# Mutating a nanobody against a Nif11 domain-containing protein

The target is a Nif11 domain-containing protein from Synechococcales.

Target sequence: MASDQFYLFAALASFSTEIQEKLRRVQTPEAILEIAAQHGYEITLEQLSYYADRLNGEHWIWVNKGEAWRKRFFAKERQLDLQSA

Starting nanobody, numbered sequentially along its chain: QVQLQESGGGLVQAGGSLRLSCAASGRDSSRFSAAWFRQTPGKEREFVAAIHPDATRALYADSVKGRLTISRGNAKNTVSLQMNVLKPDDTAVYYCAALRSSGDTGFQYWGQGTQVTVSS

Predicted structure:
């Protein structure tokens, strides 16, 4: 997947109150992928995890939670993906 | 439905300035958020800047903050990227994009790109 789909969604999320409200309520990285897909953007867990430390908006649930929290947020679904493989 | 045309690219010396323009046409073209991306050969497209339809909010990549400014014209169907203190690393094809989400539908449109070359 091209990174432009990810950044287009990130830009839209920065400007849309509707998307921001959805993002503030997520409990998993996969919920973010579902929100993006609902709005017409195909992004991947790998893209989200890779770019997460470059995202500054408070609507991203890991922003201002520290690196350890961010890594654990992504690790739950990463561990599940490894078991599924 | 929305058509985008970039212009203003060219060759400039490091430290110089350049202004890119993106003309949007089509119904409701002023209601879209606009963005600039750039791409060098062999690399993925990189986000540069985005602007809200009302022109009051903008977002910038960290690599360009303070040097590049995105803006919209009065009719909001023209988006500009003012590029100051240009560096060789800014050499790329610059693409304009228009994007909007409405309910369960996203819209995204791309221009054809304009080349910016910054010589050392």
């Amino acid at each position: 997947m091209a990174s432009d789909q990810f950044y287009l969604f990130a830009a839209l999320a920065s400007f849309s109150t509707e998307i921001q409200e959805k993002l503030r309520r997520v409990q998993t990285p996969e919920a973010i992928l579902e929100i993006a897909a609902q709005h017409g953007y195909e992004i991947t867990l790998e893209q989200l995890s890779y770019y997460a430390d470059r995202l500054n908006g408070e609507h991203w649930i890991w922003v201002n939670k520290g690196e350890a929290w961010r890594k654990r947020f992504f690790a739950k679904e990463r561990q599940l993906d490894l078991q599924s493989a | 439905q929305v058509q985008l045309q970039e212009s203003g690219g060219g060759l400039v010396q490091a430290g110089g300035s350049l202004r890119l323009s993106c003309a949007a046409s089509g119904r409701d073209s002023s209601r879209f958020s606009a963005a600039w991306f750039r791409q060098t050969p062999g690399k993925e497209r990189e986000f540069v800047a985005a602007i809200h339809p009302d022109a009051t909010r903008a977002l910038y990549a960290d690599s360009v903050k303070g040097r590049l400014t995105i803006s919209r014209g009065n009719a909001k169907n023209t988006v500009s990227l003012q590029m100051n203190v240009l560096k060789p690393d800014d050499t790329a094809v610059y693409y304009c994009a228009a994007l909007r989400s409405s309910g369960d539908t996203g819209f995204q449109y791309w221009g054809q790109g304009t080349q910016v070359t910054v010589s050392s």

Every structure and outcome here is a computed prediction, not a measurement.

## The binder's CDR1 and CDR2 loops

Will Ser33 to Asn, in CDR1, let the binder engage the target more strongly?

Prediction: No, less strongly. Ser33 rests against target Phe15. With the larger Asn there, no reliable binding arrangement emerges, so the loss cannot be traced to a particular contact. The starting design stays.

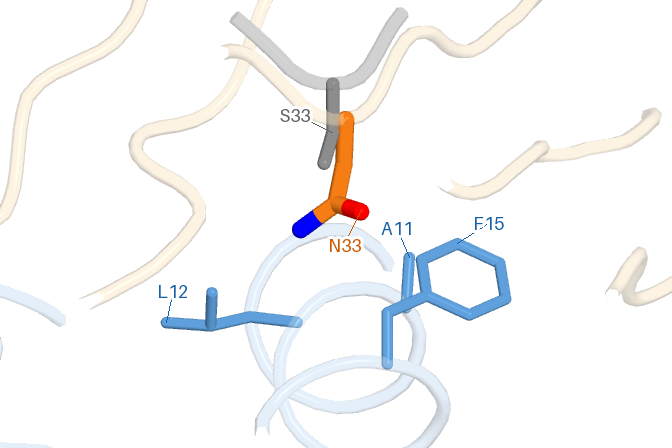
Binder Ser33 to Asn near target Ala11, Leu12 and Phe15, with the old side chain gray, the new one orange and the target's residues blue. The close-ups each come from a single predicted structure, whose polar contacts are dashed; the text follows the consensus of the predictions, so the two can differ.

How should His52 to Leu, in CDR2, rank against the best design so far in binding the target?

Prediction: Below it. His52 also lies against target Phe15, and the Leu variant cannot be placed on the target with confidence. Leu might seem a natural partner for an aromatic ring, but this position may need some polarity. The mutation is dropped.

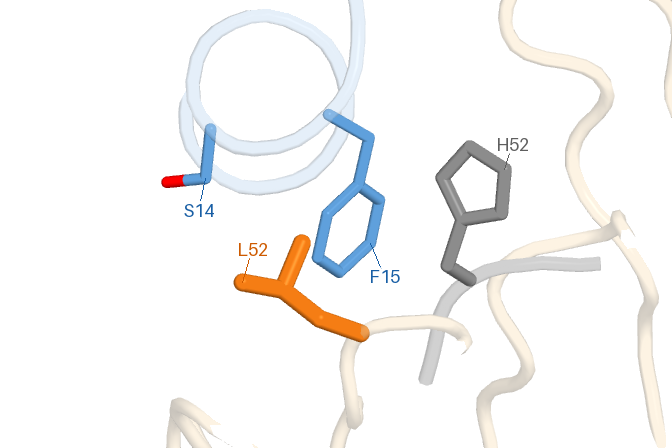
Binder His52 to Leu, with target Ser14 and Phe15.

## CDR3 and its neighboring loops

What does Leu99 to Phe, in CDR3, do to binding?

Prediction: It greatly enhances binding. Leu99 touches target Leu8 and Leu12, and Phe keeps both while also reaching Ala11. These residues form a nonpolar patch on one face of a helix, which the broader ring probably covers more fully. Nearby, binder Ser101 gains a hydrogen bond to the backbone of target His39, while binder Gly106 loses its own. This candidate becomes the best design so far.

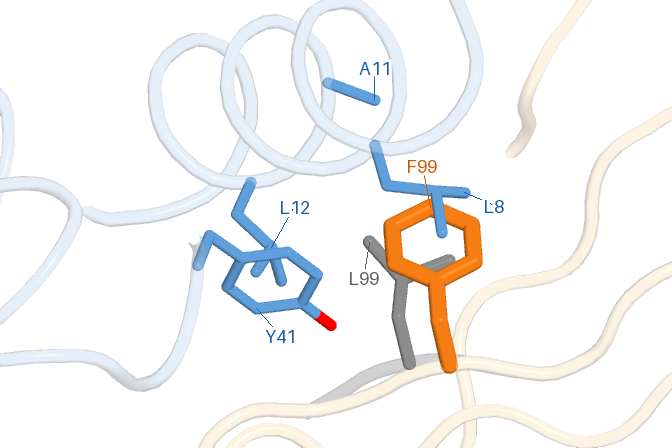
Binder Leu99 to Phe, with target Leu8, Ala11, Leu12 and Tyr41.

Do Arg100 to Asn and Gly106 to Asn, both in CDR3, make the binder stickier to the target?

Prediction: No, far less sticky. Before and after, position 100 only grazes target Leu12 and Tyr41, and position 106 only grazes the region around target Gly40. Elsewhere, binder Phe107 loses its backbone hydrogen bond to Tyr41, and binder Arg45 stops packing against target Asp4. The loop may have shifted, but neither mutation can be blamed alone. Both are discarded.

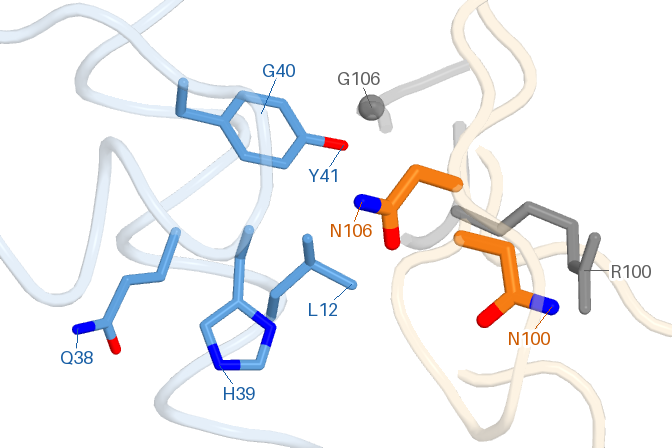
Binder Arg100 to Asn and Gly106 to Asn, with target Leu12, His39, Gly40 and Tyr41.

Is Ala50 to Ser in CDR2, together with Asp104 to Thr in CDR3, bad news for binding?

Prediction: Yes, very bad news. Ser50 meets target Phe15 as Ala did, and position 104 still only skims target Ala37 through Gly40. Binder Arg45 loses its packing with target Asp4. A hydroxyl against a nonpolar ring could be costly, as could removing the charge at 104, but the contacts do not settle it. Neither mutation is kept.

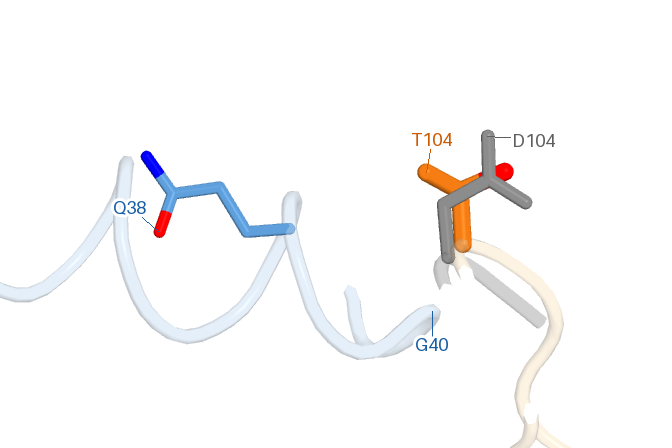
Binder Asp104 to Thr, with target Gln38 and Gly40.

Will Ser33 to Ile in CDR1 and Ser101 to Arg in CDR3 let the binder engage the target more strongly?

Prediction: No, far less strongly. Ser33 touches target Phe15, while Ser101 nestles against target His39 and hydrogen bonds to its side chain and backbone. Bulkier residues may not fit one or both sites, though the modelled complex is too uncertain to show this. Both serines stay.

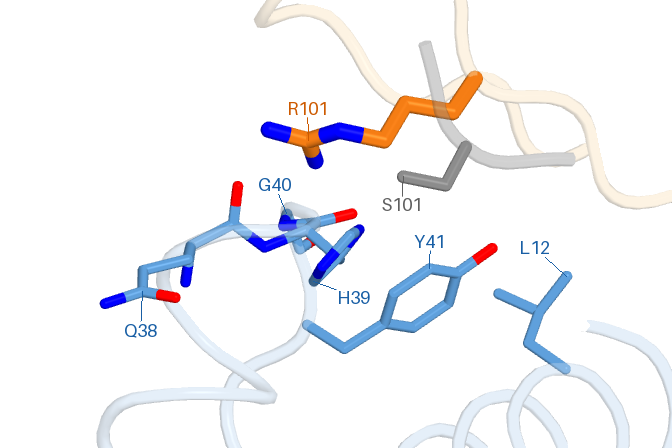
Binder Ser101 to Arg, with the variant laid onto the earlier design's pose near target Leu12, Gln38, His39 and Tyr41.

## Around CDR2 and the far end of CDR3

How should Ser33 to Asn, paired with Ala58 to Thr in CDR2, rank against the best design so far?

Prediction: Above it, and both mutations are carried forward alongside Phe99. Asn33 keeps the contact with target Phe15, which Thr58, like Ala, hardly reaches. Binder Ser101 gains packing with target Leu12, while binder Arg45 loses its packing with target Asp4, so that contact appears dispensable. Asn33 alone fares worse in the starting design. The gain here could therefore come from Thr58, from the pair, or from Asn33 behaving differently once Phe99 is present.

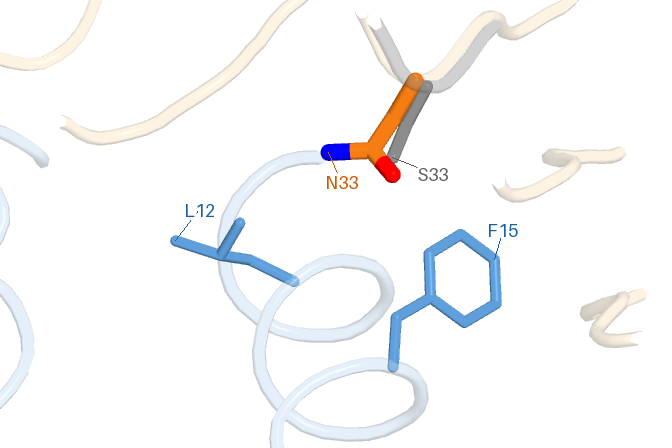
Binder Ser33 to Asn, with target Leu12 and Phe15.

What do Leu59 to Ile in CDR2 and Gln108 to Thr in CDR3 do to binding?

Prediction: They impair it. Ile59 keeps Leu's contact with target Ala11 and adds Phe15. The shorter Thr108 still touches target Leu8 but gives up the hydrogen bond to Gln5. Binder Asp104 gains a backbone hydrogen bond with target Gly40, while binder Arg100 and Phe107 lose theirs to target Tyr41, and binder Glu44 stops packing against target Ala2. The added contacts apparently do not cover the cost, and the pair is dropped.

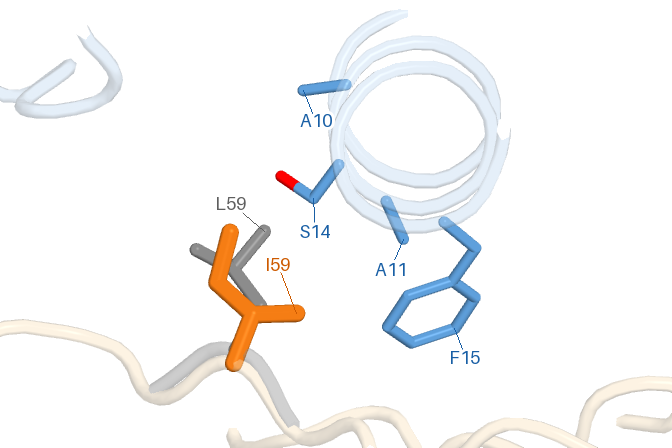
Binder Leu59 to Ile, with target Ala10, Ala11, Ser14 and Phe15.

Does Gly106 to Ala, in CDR3, make the binder stickier?

Prediction: No, about equally sticky. Gly106 only brushes the target, whereas Ala settles against its Gly40 and Tyr41. Binder Asp104 gains a backbone hydrogen bond with Gly40, and binder Arg45 again packs against target Asp4. However, the backbones of binder Arg100 and Phe107 lose their bonds to Tyr41. It looks like an even trade, and Gly106 stays.

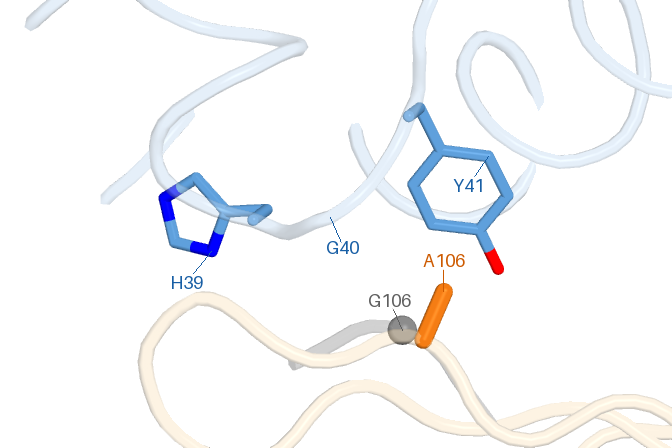
Binder Gly106 to Ala, with target His39, Gly40 and Tyr41.

Is Phe107 to Ile, in CDR3, bad news for binding?

Prediction: No, neither good nor bad. This residue hydrogen bonds to target Tyr41 through its backbone, which Ile can do just as well. The aromatic ring seems to add little to the interface. With nothing gained, Phe107 remains.

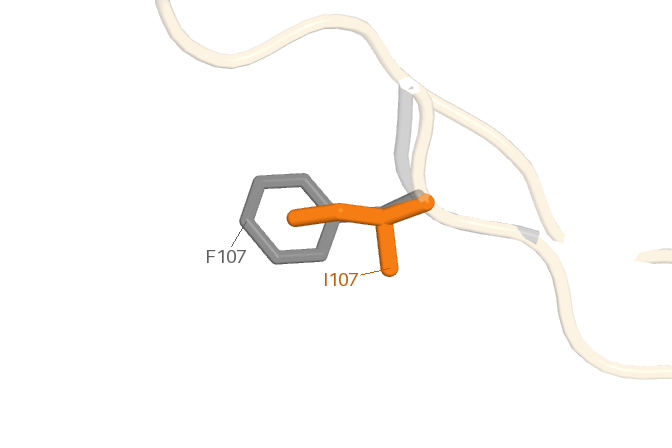
Binder Phe107 to Ile, with no target residue near enough to be drawn.

Will Arg57 to Lys in CDR2, combined with Gly106 to Ala, let the binder engage the target more strongly?

Prediction: No, about as strongly. Lys, long and positively charged like Arg, preserves both the packing against target Phe15 and the hydrogen bond to its backbone. Ala106 again meets target Gly40 and Tyr41, binder Arg45 regains its packing with target Asp4, and binder Arg100 and Phe107 lose their bonds to Tyr41. Neither mutation is adopted.

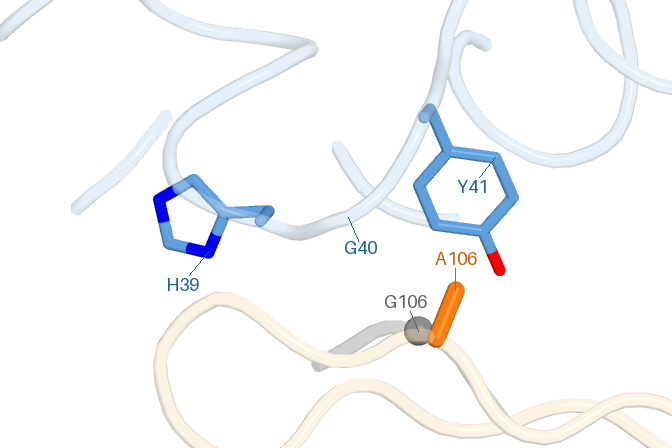
Binder Gly106 to Ala, shown beside target His39, Gly40 and Tyr41.

## Target Phe15 and the surrounding surface

How should His52 to Tyr in CDR2, with Phe107 to Gln in CDR3, rank against the best design so far?

Prediction: Below it. Tyr52 still lies against target Phe15, and Gln107 retains the backbone hydrogen bond to target Tyr41, so the contacts do not explain the decline. The larger ring at 52 may fit less well, but an effect of Gln107 cannot be excluded. Both are set aside.

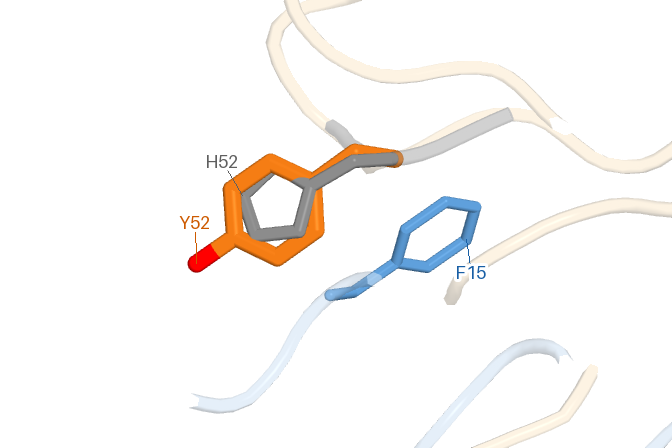
Binder His52 to Tyr, with target Phe15.

What does Ile51 to Val, in CDR2, do to binding?

Prediction: It leaves binding essentially unchanged. Either residue makes only glancing contact with target Phe15. Trimming a carbon from a branched, nonpolar side chain probably changes little that the target encounters. Ile51 is retained.

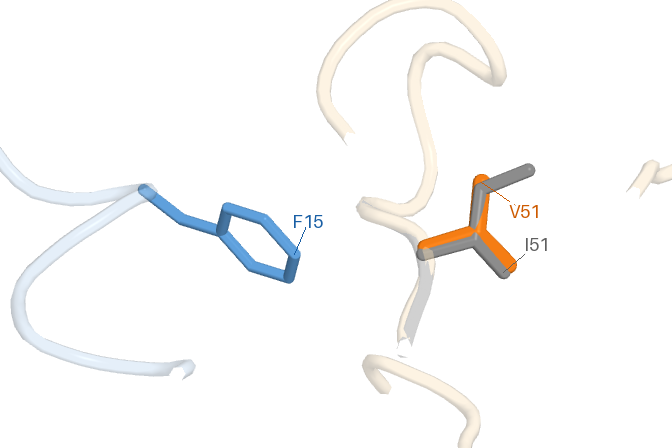
Binder Ile51 to Val, with target Phe15.

Does His52 to Asp make the binder stickier?

Prediction: No, about equally sticky. Asp52 keeps the contact with target Phe15, although binder Arg57 loses its hydrogen bond to that residue's backbone. This suggests that position 52 does not need a ring and that a small polar side chain can serve. His52 stays.

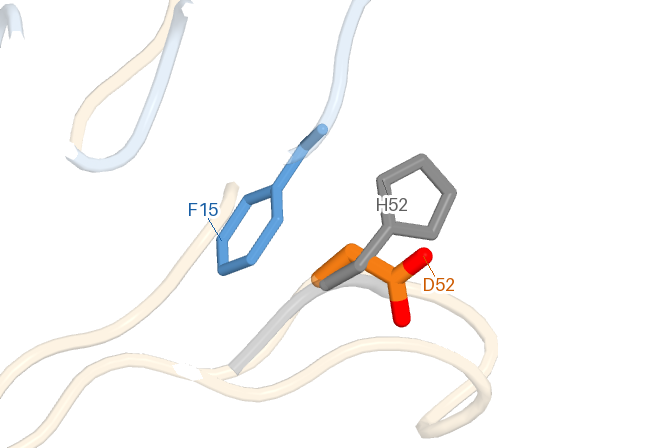
Binder His52 to Asp, with target Phe15.

Are Ala35 to Asp in CDR1 and Gly106 to Phe in CDR3 bad news for binding?

Prediction: Yes, very bad news. The binder now sits differently on the target. Ala35 only grazes target Leu8, whereas Asp35 packs against and hydrogen bonds to target Tyr7 and Tyr51. Position 106 leaves the region around target Gly40 for Tyr7, Ala10 and Ala11. A charge near the nonpolar helix face, a bulky ring in place of glycine, or both may disfavor the earlier arrangement. The pair is rejected despite its new contacts.

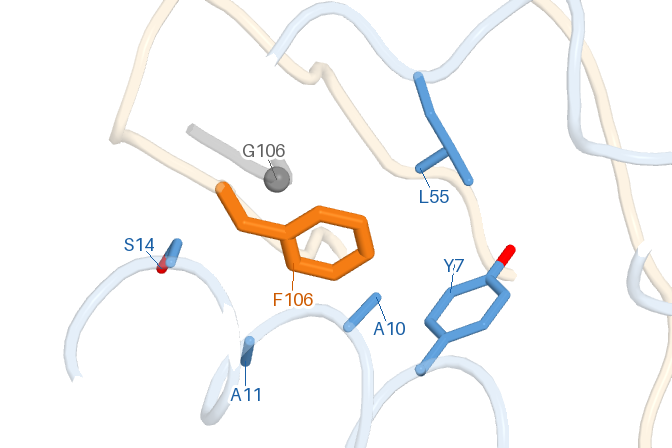
Binder Gly106 to Phe, with the old binder laid onto the new pose near target Tyr7, Ala10, Ala11, Ser14 and Leu55.

Will His52 to Phe let the binder engage the target more strongly?

Prediction: No, far less strongly. Phe52 still touches target Phe15, but the hydrogen bond from binder Arg57 moves from the backbone of Phe15 to that of target Ser14. Binder Glu44 also loses its packing with target Ala2. With Leu unfavorable and Asp tolerated, the likely lesson is that position 52 suits polar side chains of modest size. His52 is kept.

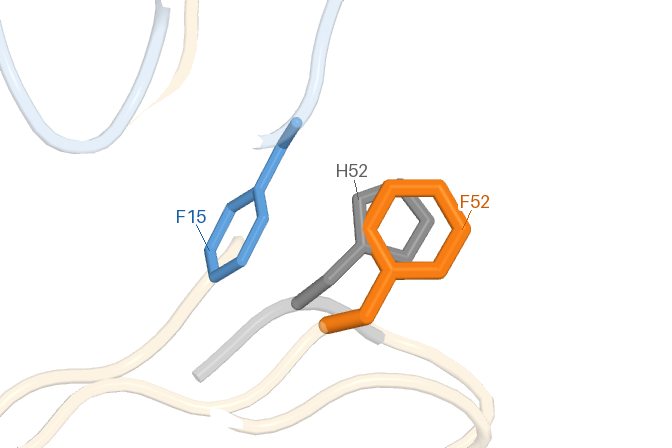
Binder His52 to Phe, with target Phe15.

## CDR3 and the target loop at Gly40 and Tyr41

How should Arg100 to Lys rank against the best design so far?

Prediction: About level with it. Binder residue 100 hydrogen bonds to target Tyr41 through its backbone. Lys preserves that bond as well as the positive charge, which plausibly explains why so little changes. Arg100 remains.

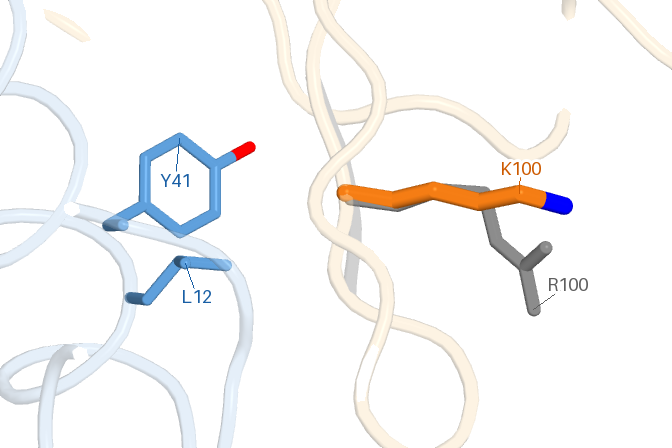
Binder Arg100 to Lys, with target Leu12 and Tyr41.

What does Gly106 to Thr do to binding?

Prediction: It leaves binding about the same. Unlike Gly, Thr106 presses against target Gly40 and Tyr41 and hydrogen bonds to the latter. Binder Asp62 also gains a hydrogen bond to target Asn56. In exchange, binder Arg100 and Phe107 lose their backbone bonds to Tyr41, and binder Ser101 no longer packs against target Leu12. The gains and losses seem to cancel, and Gly106 stays.

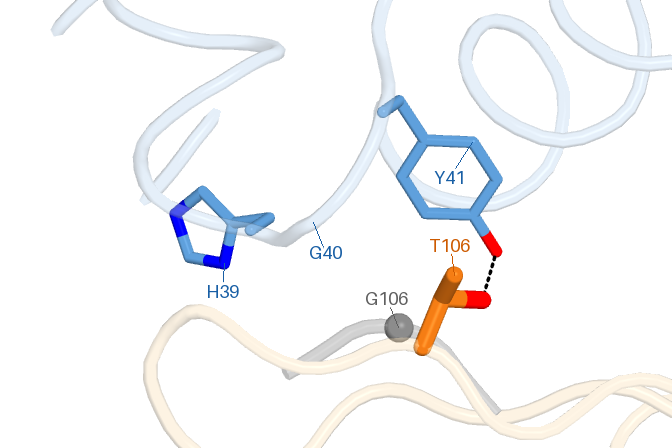
Binder Gly106 to Thr, with target His39, Gly40 and Tyr41.

Do Gly106 to Ala and Gln108 to Thr together make the binder stickier?

Prediction: No, about equally sticky. Ala106 meets target Gly40 and Tyr41, binder Asp104 gains a backbone bond with Gly40, and binder Arg100 and Phe107 lose theirs to Tyr41. Thr108 keeps target Leu8 but loses the hydrogen bond to Gln5, at no evident cost. This casts suspicion on Ile59 in the earlier pairing with Thr108, though Ile59 is never tested alone. Neither Ala106 nor Thr108 is carried forward.

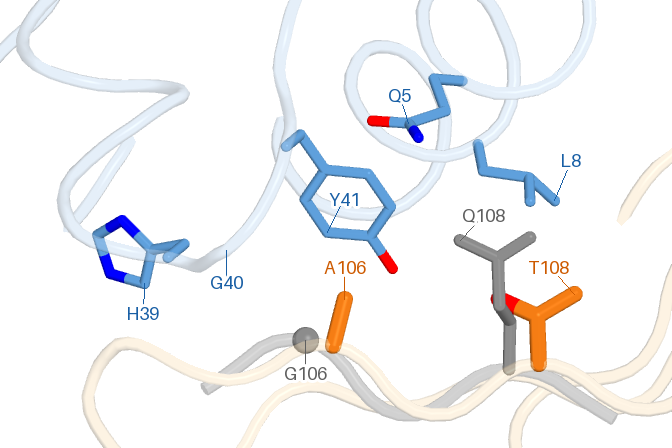
Binder Gly106 to Ala and Gln108 to Thr, with target Gln5, Leu8, His39, Gly40 and Tyr41.

## The whole interface

Which design comes out best overall?

It is the one carrying Ser33 to Asn, Ala58 to Thr and Leu99 to Phe. It is predicted to bind far better than the starting design, and its interface is modelled with confidence.

Final sequence: QVQLQESGGGLVQAGGSLRLSCAASGRDSSRFNAAWFRQTPGKEREFVAAIHPDATRTLYADSVKGRLTISRGNAKNTVSLQMNVLKPDDTAVYYCAAFRSSGDTGFQYWGQGTQVTVSS

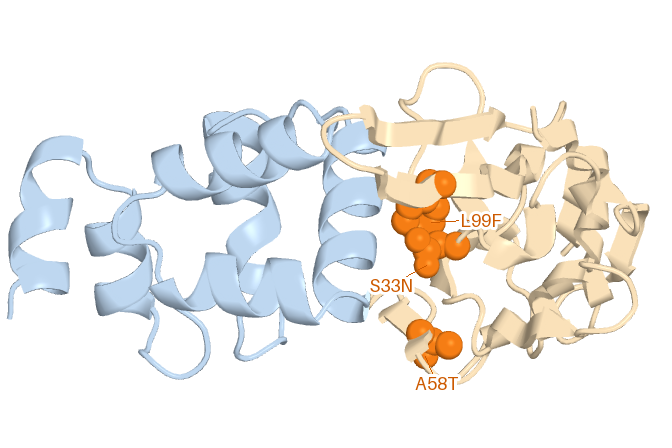
The whole final complex, with the target pale blue, the binder pale orange and the side chains that differ from the start as orange spheres.

What does this target want from a binder?

The predictions favor broad nonpolar coverage of the target helix face bearing Tyr7, Leu8, Ala11 and Leu12. Phe at binder position 99 is the only mutation that gives a gain by itself, and binder Phe37, Phe47 and Leu59 share that surface. Toward the target's N-terminus, binder Glu44 hydrogen bonds to the backbone of Ala2, binder Arg45 forms a salt bridge with Asp4, and binder Trp110 rests against that same aspartate. None of the framework positions is tested by mutation.

Around target Phe15, the predictions favor a compact polar residue at binder position 52 (His or Asp) and accept Arg or Lys at 57. They support Asn33 only in the company of Thr58 and Phe99, and give no reason to replace Ala50 or Leu59.

Along target His39 to Tyr41, the favored design uses the small hydroxyl side chain of binder Ser101 and the backbones of residues 100 and 107, where Lys and Ile, respectively, also serve. Binder position 106 accepts Gly, Ala or Thr, which merely exchange one set of contacts for another.

The predictions argue against Leu or Phe at binder position 52. They also disfavor the pairs Asn100 with Asn106, Ser50 with Thr104, Ile33 with Arg101, and Asp35 with Phe106, and less severely Ile59 with Thr108 and Tyr52 with Gln107, without isolating the cause in any of them. Overall, they reward fuller coverage of the helix while the binder keeps its position, and extra contacts alone are no guarantee of a gain.